Client: My target is a thioredoxin domain-containing protein from Hymenobacter: MKIIDTNDEGLRTLIHDYPRVLAKFTSSNCPICELLAPPFERFALDTTYQTTAFLRLDASENPVARKMMDTKVAPFFVSYCRGQLVECDTLRTEEEVLQMLRQLQGCTDTAAVPV

My starting binder is this nanobody: QVQLQESGGGLVAAGGSLRLSCAASGNVDNILDRGWYRQAPGKERELVASIEILGFAYYADSVKGRFTISRDNAKNTVYLAMASLKPEDTAVYYCAAKVGRLRGEIDDGVRALAYWGQGTQVTVSS

Backbone model:
Amino acid sequence: MKIIDTNDEGLRTLIHDYPRVLAKFTSSNCPICELLAPPFERFALDTTYQTTAFLRLDASENPVARKMMDTKVAPFFVSYCRGQLVECDTLRTEEEVLQMLRQLQGCTDTAAVPV
Amino acid sequence: QVQLQESGGGLVAAGGSLRLSCAASGNVDNILDRGWYRQAPGKERELVASIEILGFAYYADSVKGRFTISRDNAKNTVYLAMASLKPEDTAVYYCAAKVGRLRGEIDDGVRALAYWGQGTQVTVSS
């Protein structure tokens, strides 16, 4: 599936349109963001992940994303399963992205808060 | 470790309002969402409302239109504004935080990373 360039408003909608969503938040002048762009695109085109939407957001153009990035370092990744946030972290390597993506593929429901 | 402290519960007449607060302290950087759960006597604990780090809020059908979750990130605090209260809203209300998995951990998802407050009683008289 082609990477979807989106924004704060689009993200709110897209997390409900797909069974699984992996979103990458980038900033300007970010060498690691550039390093991870080819593997992110490669994963998006891999048929293993054909039901996962791969989103890209520029934190500088998106108020919610920018506010979140004030306390985080780009590239910041978040994953959603059926509209529910599953995992988020700053990732620096292709292997770290793959680990988050593999965890996302195993989702059937949002992890329950223990009672 | 995340510590959660609830406040704002009490006794209120039907149709009244309350505001619950939940302050978080400790390692708050990995919190994915915070929410309110409630447990009435003889019932299972249920989600009331949650708000995640991107600001998306989620509500149980039974409280939509009456309850509003909000947050103050500077204080690491979430609030539950409860309006048009009904006797069936009577329960112990718990604040909970879901925390993201640390890389390298092998676990069954994120459910093992939840933290809970002690609970605050809300009683709605008829």

Where does it sit?

Consultant: CDR2 meets the target's helical residues L11, R12 and I15 and its strand residues Y80 and L85. CDR1 also touches that sheet, while CDR3 reaches the target's acidic D89 and E96 and its C-terminal tail. Numbering is sequential along each chain, following no antibody scheme. All structures and outcomes here are computed predictions, with nothing measured experimentally.

Client: Binder F56, in CDR2, rests against target L11, R12, I15 and Y80. What does F56→Y do?

Consultant: Predicted affinity decreases relative to the parent, meaning the best design so far. The variant has no reliable placement, but the added hydroxyl may be costly to bury in this largely nonpolar patch.

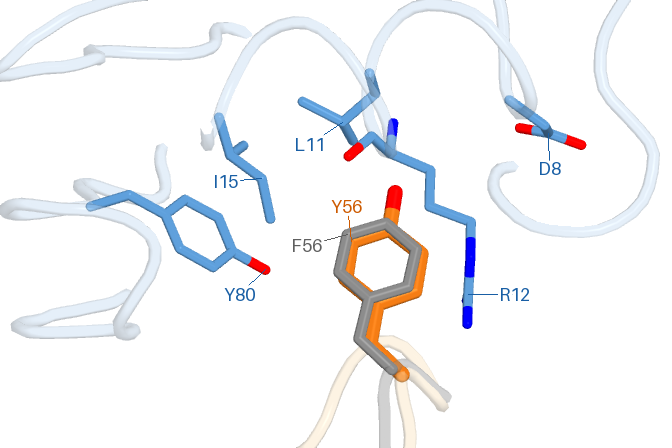
F56→Y near target L11, R12, I15 and Y80, with the old side chain gray, the new one orange and target residues blue. Each close-up shows one of several predicted models, with close polar atoms joined by dashes; some don't hold up in repeat predictions, and the text doesn't count them.

Client: How about L32→D, E52→G and Y58→F? In CDR1, L32 touches target L85 and E87. In CDR2, E52 hydrogen-bonds to target Y80, and Y58 to the target's G83 backbone.

Consultant: That variant comes out far behind in the prediction, with its position uncertain. Losing two hydrogen-bonding groups could hurt, as could placing an acid beside target E87.

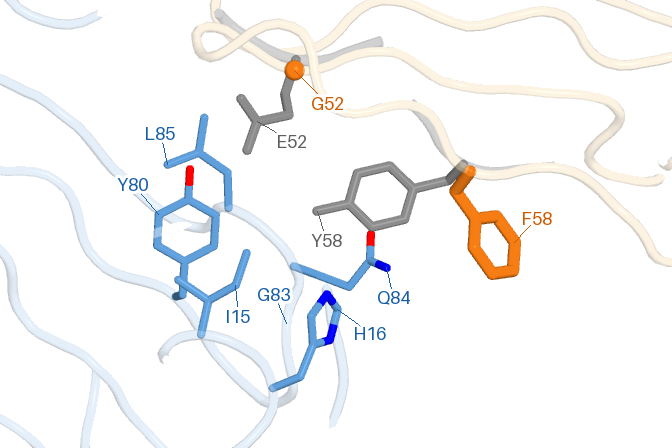
Y58→F and E52→G, overlaid on the parent's pose, near target Y80, G83 and L85.

Client: And E52→L, Y58→H and R103→N? Besides those two hydrogen bonds, this involves CDR3's R103, which forms salt bridges with target D89 and E96.

Consultant: Computed binding goes down sharply, leaving no dependable contacts. Asparagine lacks arginine's charge and reach, and leucine cannot hydrogen-bond to target Y80, but the blame cannot be apportioned.

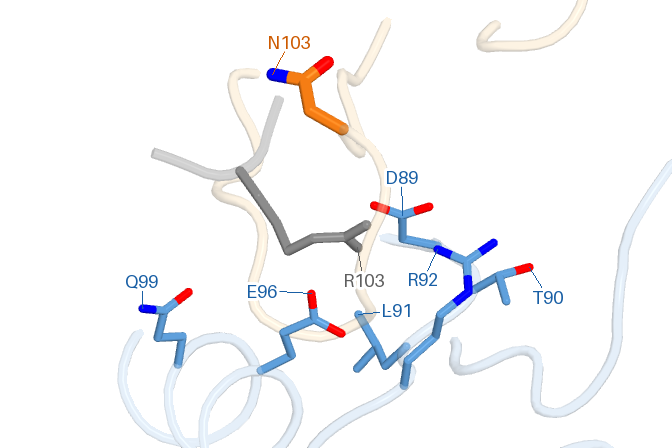
R103→N, overlaid on the parent's pose, near target D89, T90 and E96.

Client: Binder R111, in CDR3, only grazes target A111 and A112. What about R111→Q?

Consultant: Predicted affinity is essentially unchanged, so the parent stays. Glutamine just brushes target T108, suggesting that neither side chain contributes much in this arrangement.

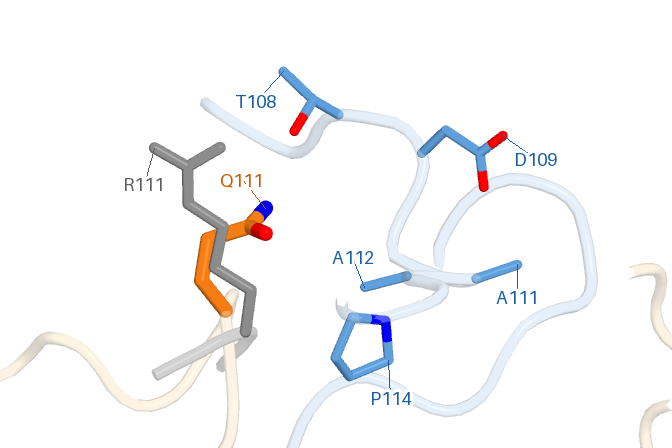
R111→Q near target T108, A111 and A112.

Client: What if L32→F joins the CDR2 mutations I53→Q and L54→M? L32 contacts target L85 and E87, I53 contacts target L85 and C88, and L54 contacts target F25, M68 and Y80.

Consultant: It is a large predicted loss, with no trustworthy pose. Phenylalanine may crowd the strand, or polar glutamine may suit isoleucine's greasy surroundings poorly.

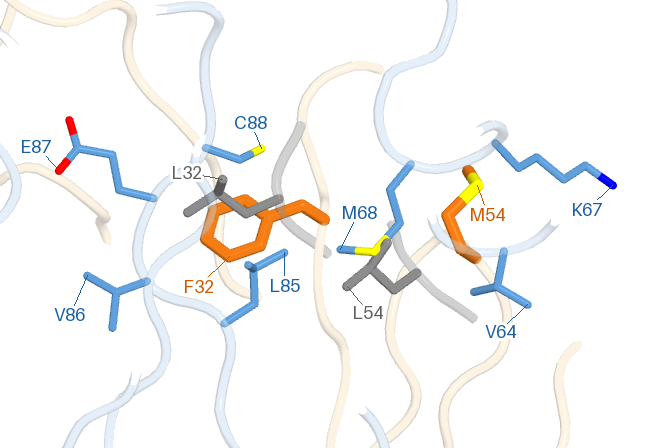
L54→M and L32→F near target M68, L85 and E87.

Client: Back at binder F56, against the target's helix and Y80, how does F56→L fare?

Consultant: Predicted affinity decreases steeply, and the binder cannot be placed with confidence. Leucine is hydrophobic too, so the ring's size and flat shape probably matter.

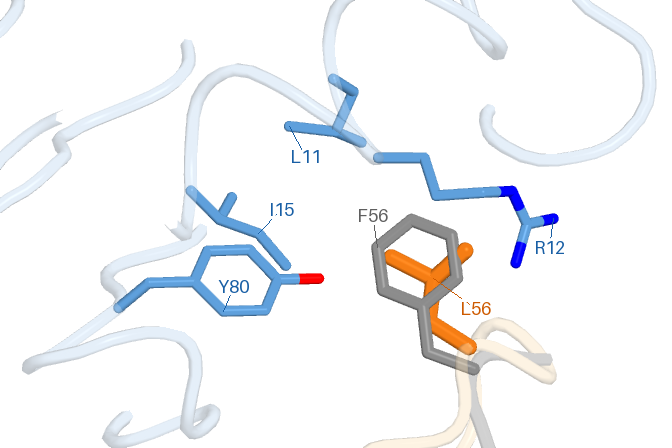
F56→L near target L11, R12, I15 and Y80.

Client: What about L54→M alone, where leucine touches target F25, M68 and Y80?

Consultant: Computed binding holds about level, and the parent is kept. Methionine still meets target F25 and M68, though not Y80. That tolerance suggests the earlier triple suffers from its other mutations, or from the combination.

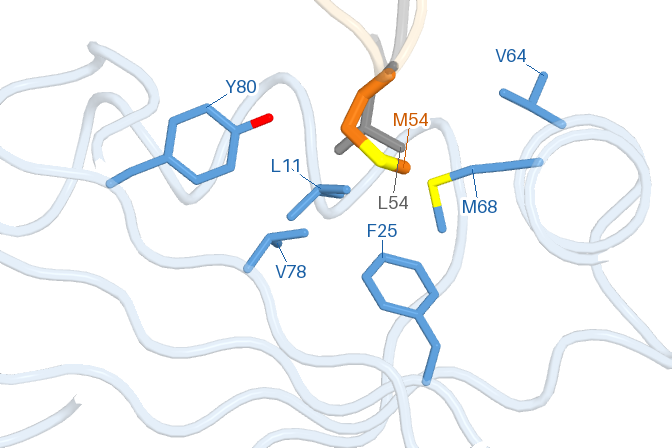
L54→M near target F25, M68 and Y80.

Client: And F56→P, Y58→S and R111→K? The originals respectively lie on the target's helix, bond to its G83 backbone and skim its tail.

Consultant: The prediction puts this far behind, without a settled pose. Proline removes the ring and may distort CDR2, while serine is probably too short to reach target G83. Their effects are not separable here.

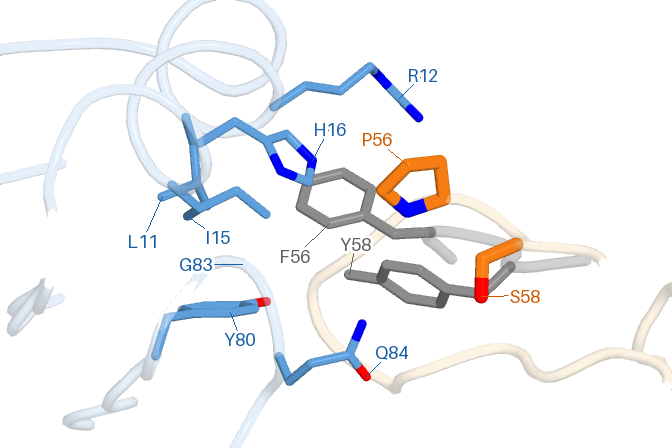
F56→P and Y58→S, overlaid on the parent's pose, near target I15, Y80 and G83.

Client: What does F56→V do, replacing the ring that covers target L11, R12, I15 and Y80?

Consultant: Computed binding goes far down. The contacts are uncertain, but a small, branched valine presumably leaves much of that patch uncovered.

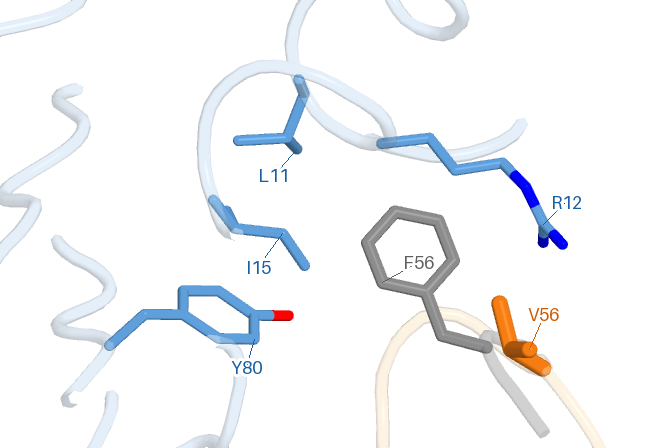
F56→V near target L11, R12, I15 and Y80.

Client: Consider F56→H, Y58→F and A114→D. F56 sits on that same patch, Y58 bonds to target G83, and CDR3's A114 touches target V113 and P114.

Consultant: The predicted loss is heavy, and no convincing placement emerges. A polar ring, a missing hydroxyl and a charge against the nonpolar tail are all plausible causes.

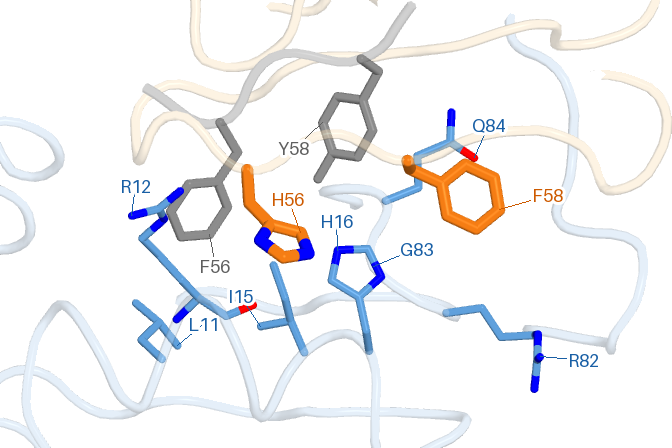
F56→H and Y58→F near target L11, I15 and G83.

Client: Binder K98, in CDR3, hydrogen-bonds to the target's L85 backbone. What about K98→R?

Consultant: Predicted affinity increases, making this the new parent. Arginine keeps the bond and adds contact with target A112, perhaps through its longer reach. The gain comes even though binder R103 loses its salt bridge to target E96.

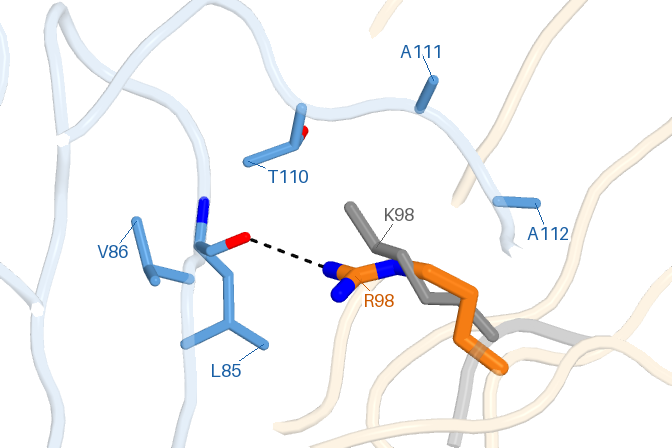
K98→R near target L85, V86 and A112.

Client: In this parent, binder R111 forms a salt bridge with target E87 and touches target Q103. What does R111→P do?

Consultant: It comes out far ahead in the prediction and is carried forward. Proline gives up the salt bridge but lies against both residues. Binder framework residue R45 gains contact with target V113, and binder R103 with target E96. Proline's restricted backbone may hold CDR3 in a favorable shape.

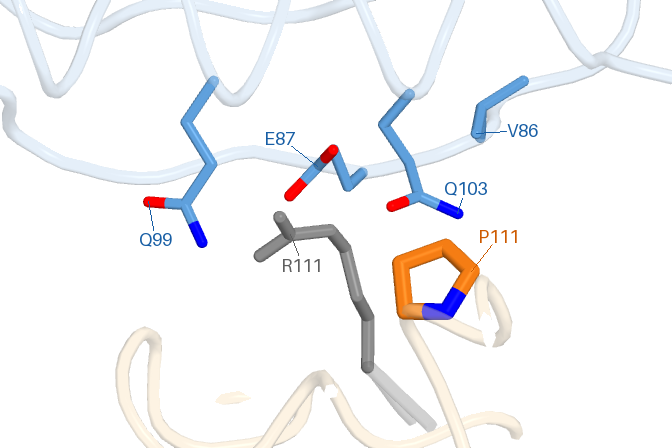
R111→P near target E87, Q99 and Q103.

Client: How about E52→D, Y58→R and D107→R? E52 bonds to target Y80 and touches target L85, Y58 bonds to target G83 and touches target Q84, and CDR3's D107 has no consistent partner.

Consultant: Computed binding goes up, and all three join the parent. D52 keeps glutamate's contacts, while R58 stays against target Q84 and bonds to the target's T110 backbone instead. R107 still lacks a stable contact. The binder shifts, bringing L32 and I53 onto target L85 and losing some contacts, including I53's with target M68. Better seating on the strand may explain the gain, but no single mutation can be credited.

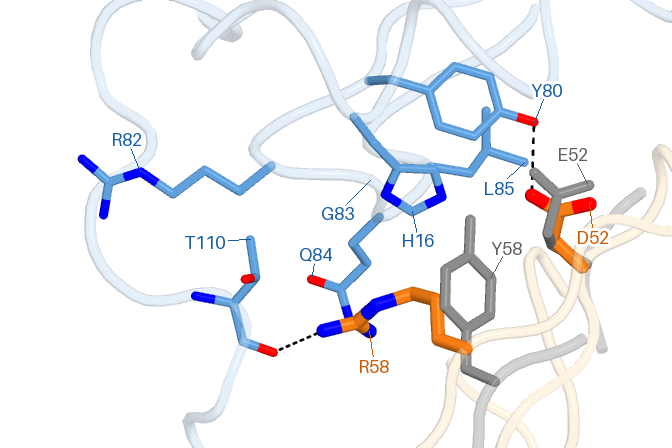
Y58→R and E52→D near target Y80, Q84, L85 and T110.

Client: What of D33→I, A112→Q and L113→Y? CDR1's D33 grazes target Q84. In CDR3, A112 shares a backbone hydrogen bond with target V115, and L113 lightly touches target P114 and V115.

Consultant: That is a predicted loss, so the parent stands. The pose moves and I33 meets target Q84, L85 and V115, but neither Q112 nor Y113 holds a steady contact. Losing the backbone bond to the tail may outweigh the new packing.

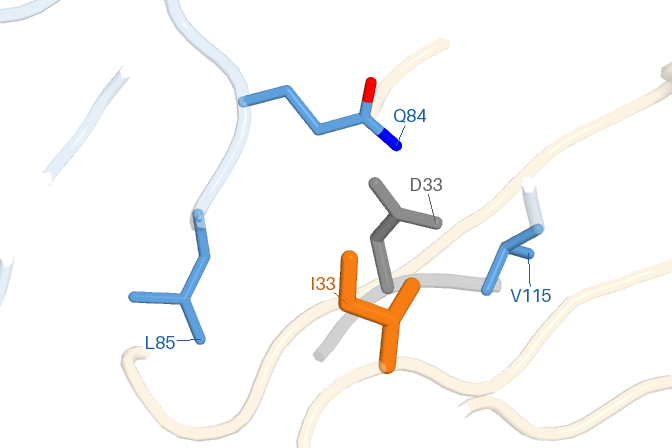
D33→I near target Q84, L85 and V115.

Client: And D33→M alone, given aspartate's faint contact with target Q84?

Consultant: Predicted affinity decreases greatly. Methionine settles against target Q84, but the binder shifts. Although its R101 gains a salt bridge with target E87, its framework residues Y37 and R45 lose contacts with the tail. Aspartate may help maintain the binder's orientation, which would also fit the isoleucine variant.

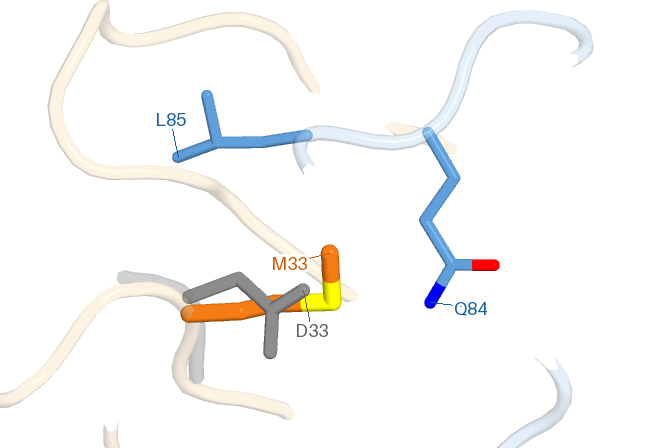
D33→M near target Q84 and L85.

Client: What happens with L32→M, R101→L and R103→H? L32 rests on target L85 and V86, CDR3's R101 touches target Q103, and R103 pairs with target D89 and E96.

Consultant: The variant comes out behind in the prediction. In a shifted pose, M32 meets target E87 and C88, L101 scarcely reaches target D89, and H103 makes a backbone hydrogen bond to that aspartate. The lost salt bridges are a likely cost, though nothing isolates them.

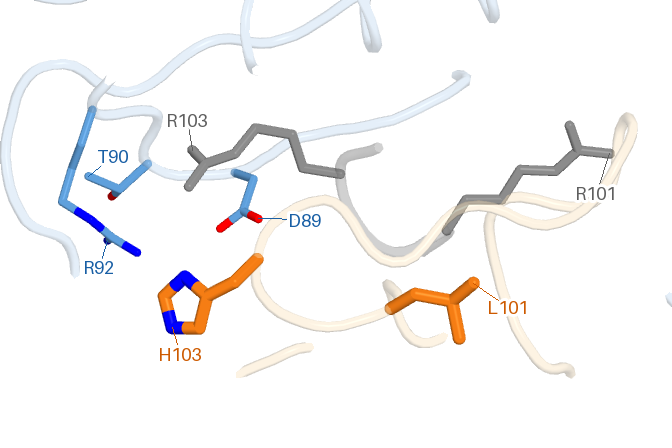
R103→H and R101→L near target D89, T90 and R92, with the parent overlaid on the new pose.

Client: Which design is best overall?

Consultant: The one carrying E52→D, Y58→R, K98→R, D107→R and R111→P. It has a confidently modelled interface and comes out far ahead of the start in the prediction.

Its sequence is: QVQLQESGGGLVAAGGSLRLSCAASGNVDNILDRGWYRQAPGKERELVASIDILGFARYADSVKGRFTISRDNAKNTVYLAMASLKPEDTAVYYCAARVGRLRGEIRDGVPALAYWGQGTQVTVSS

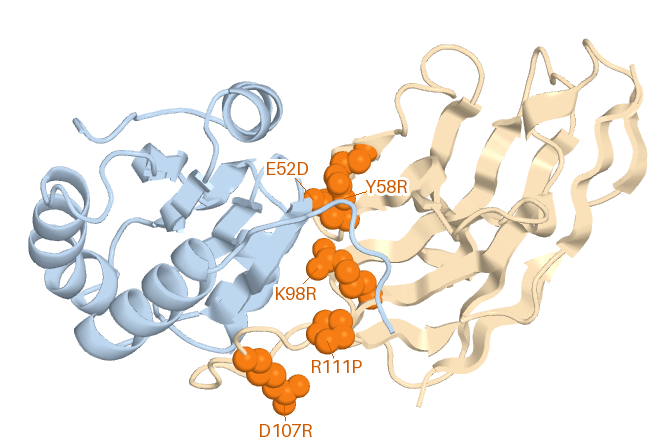
The whole final complex, with the target pale blue, the binder pale orange and side chains that differ from the start as orange spheres.

Client: So what does this target want from a binder?

Consultant: The predictions favor phenylalanine at binder position 56, against target L11, R12, I15 and Y80. Nonpolar binder residues at 32, 53 and 54 cover the neighboring sheet, with methionine tolerated at 54. An acid at binder 52 bonds to target Y80, arginine at 98 bonds to the target's L85 backbone, and arginine at 103 pairs with target D89 and E96. Proline is strongly favored at binder 111, while the binder's Y37, R45 and W116 and the backbones of its A112 and A114 hold the target's tail. Single mutations support the choices at 56, 98 and 111, whereas the rest lean mostly on contacts and combined changes.

The predictions argue against replacing binder F56, even with tyrosine, and against bulky nonpolar residues in place of binder D33. More tentatively, they favor keeping CDR2's hydrogen bonds, the positive charge at binder 103 and the backbone pairing with target V115.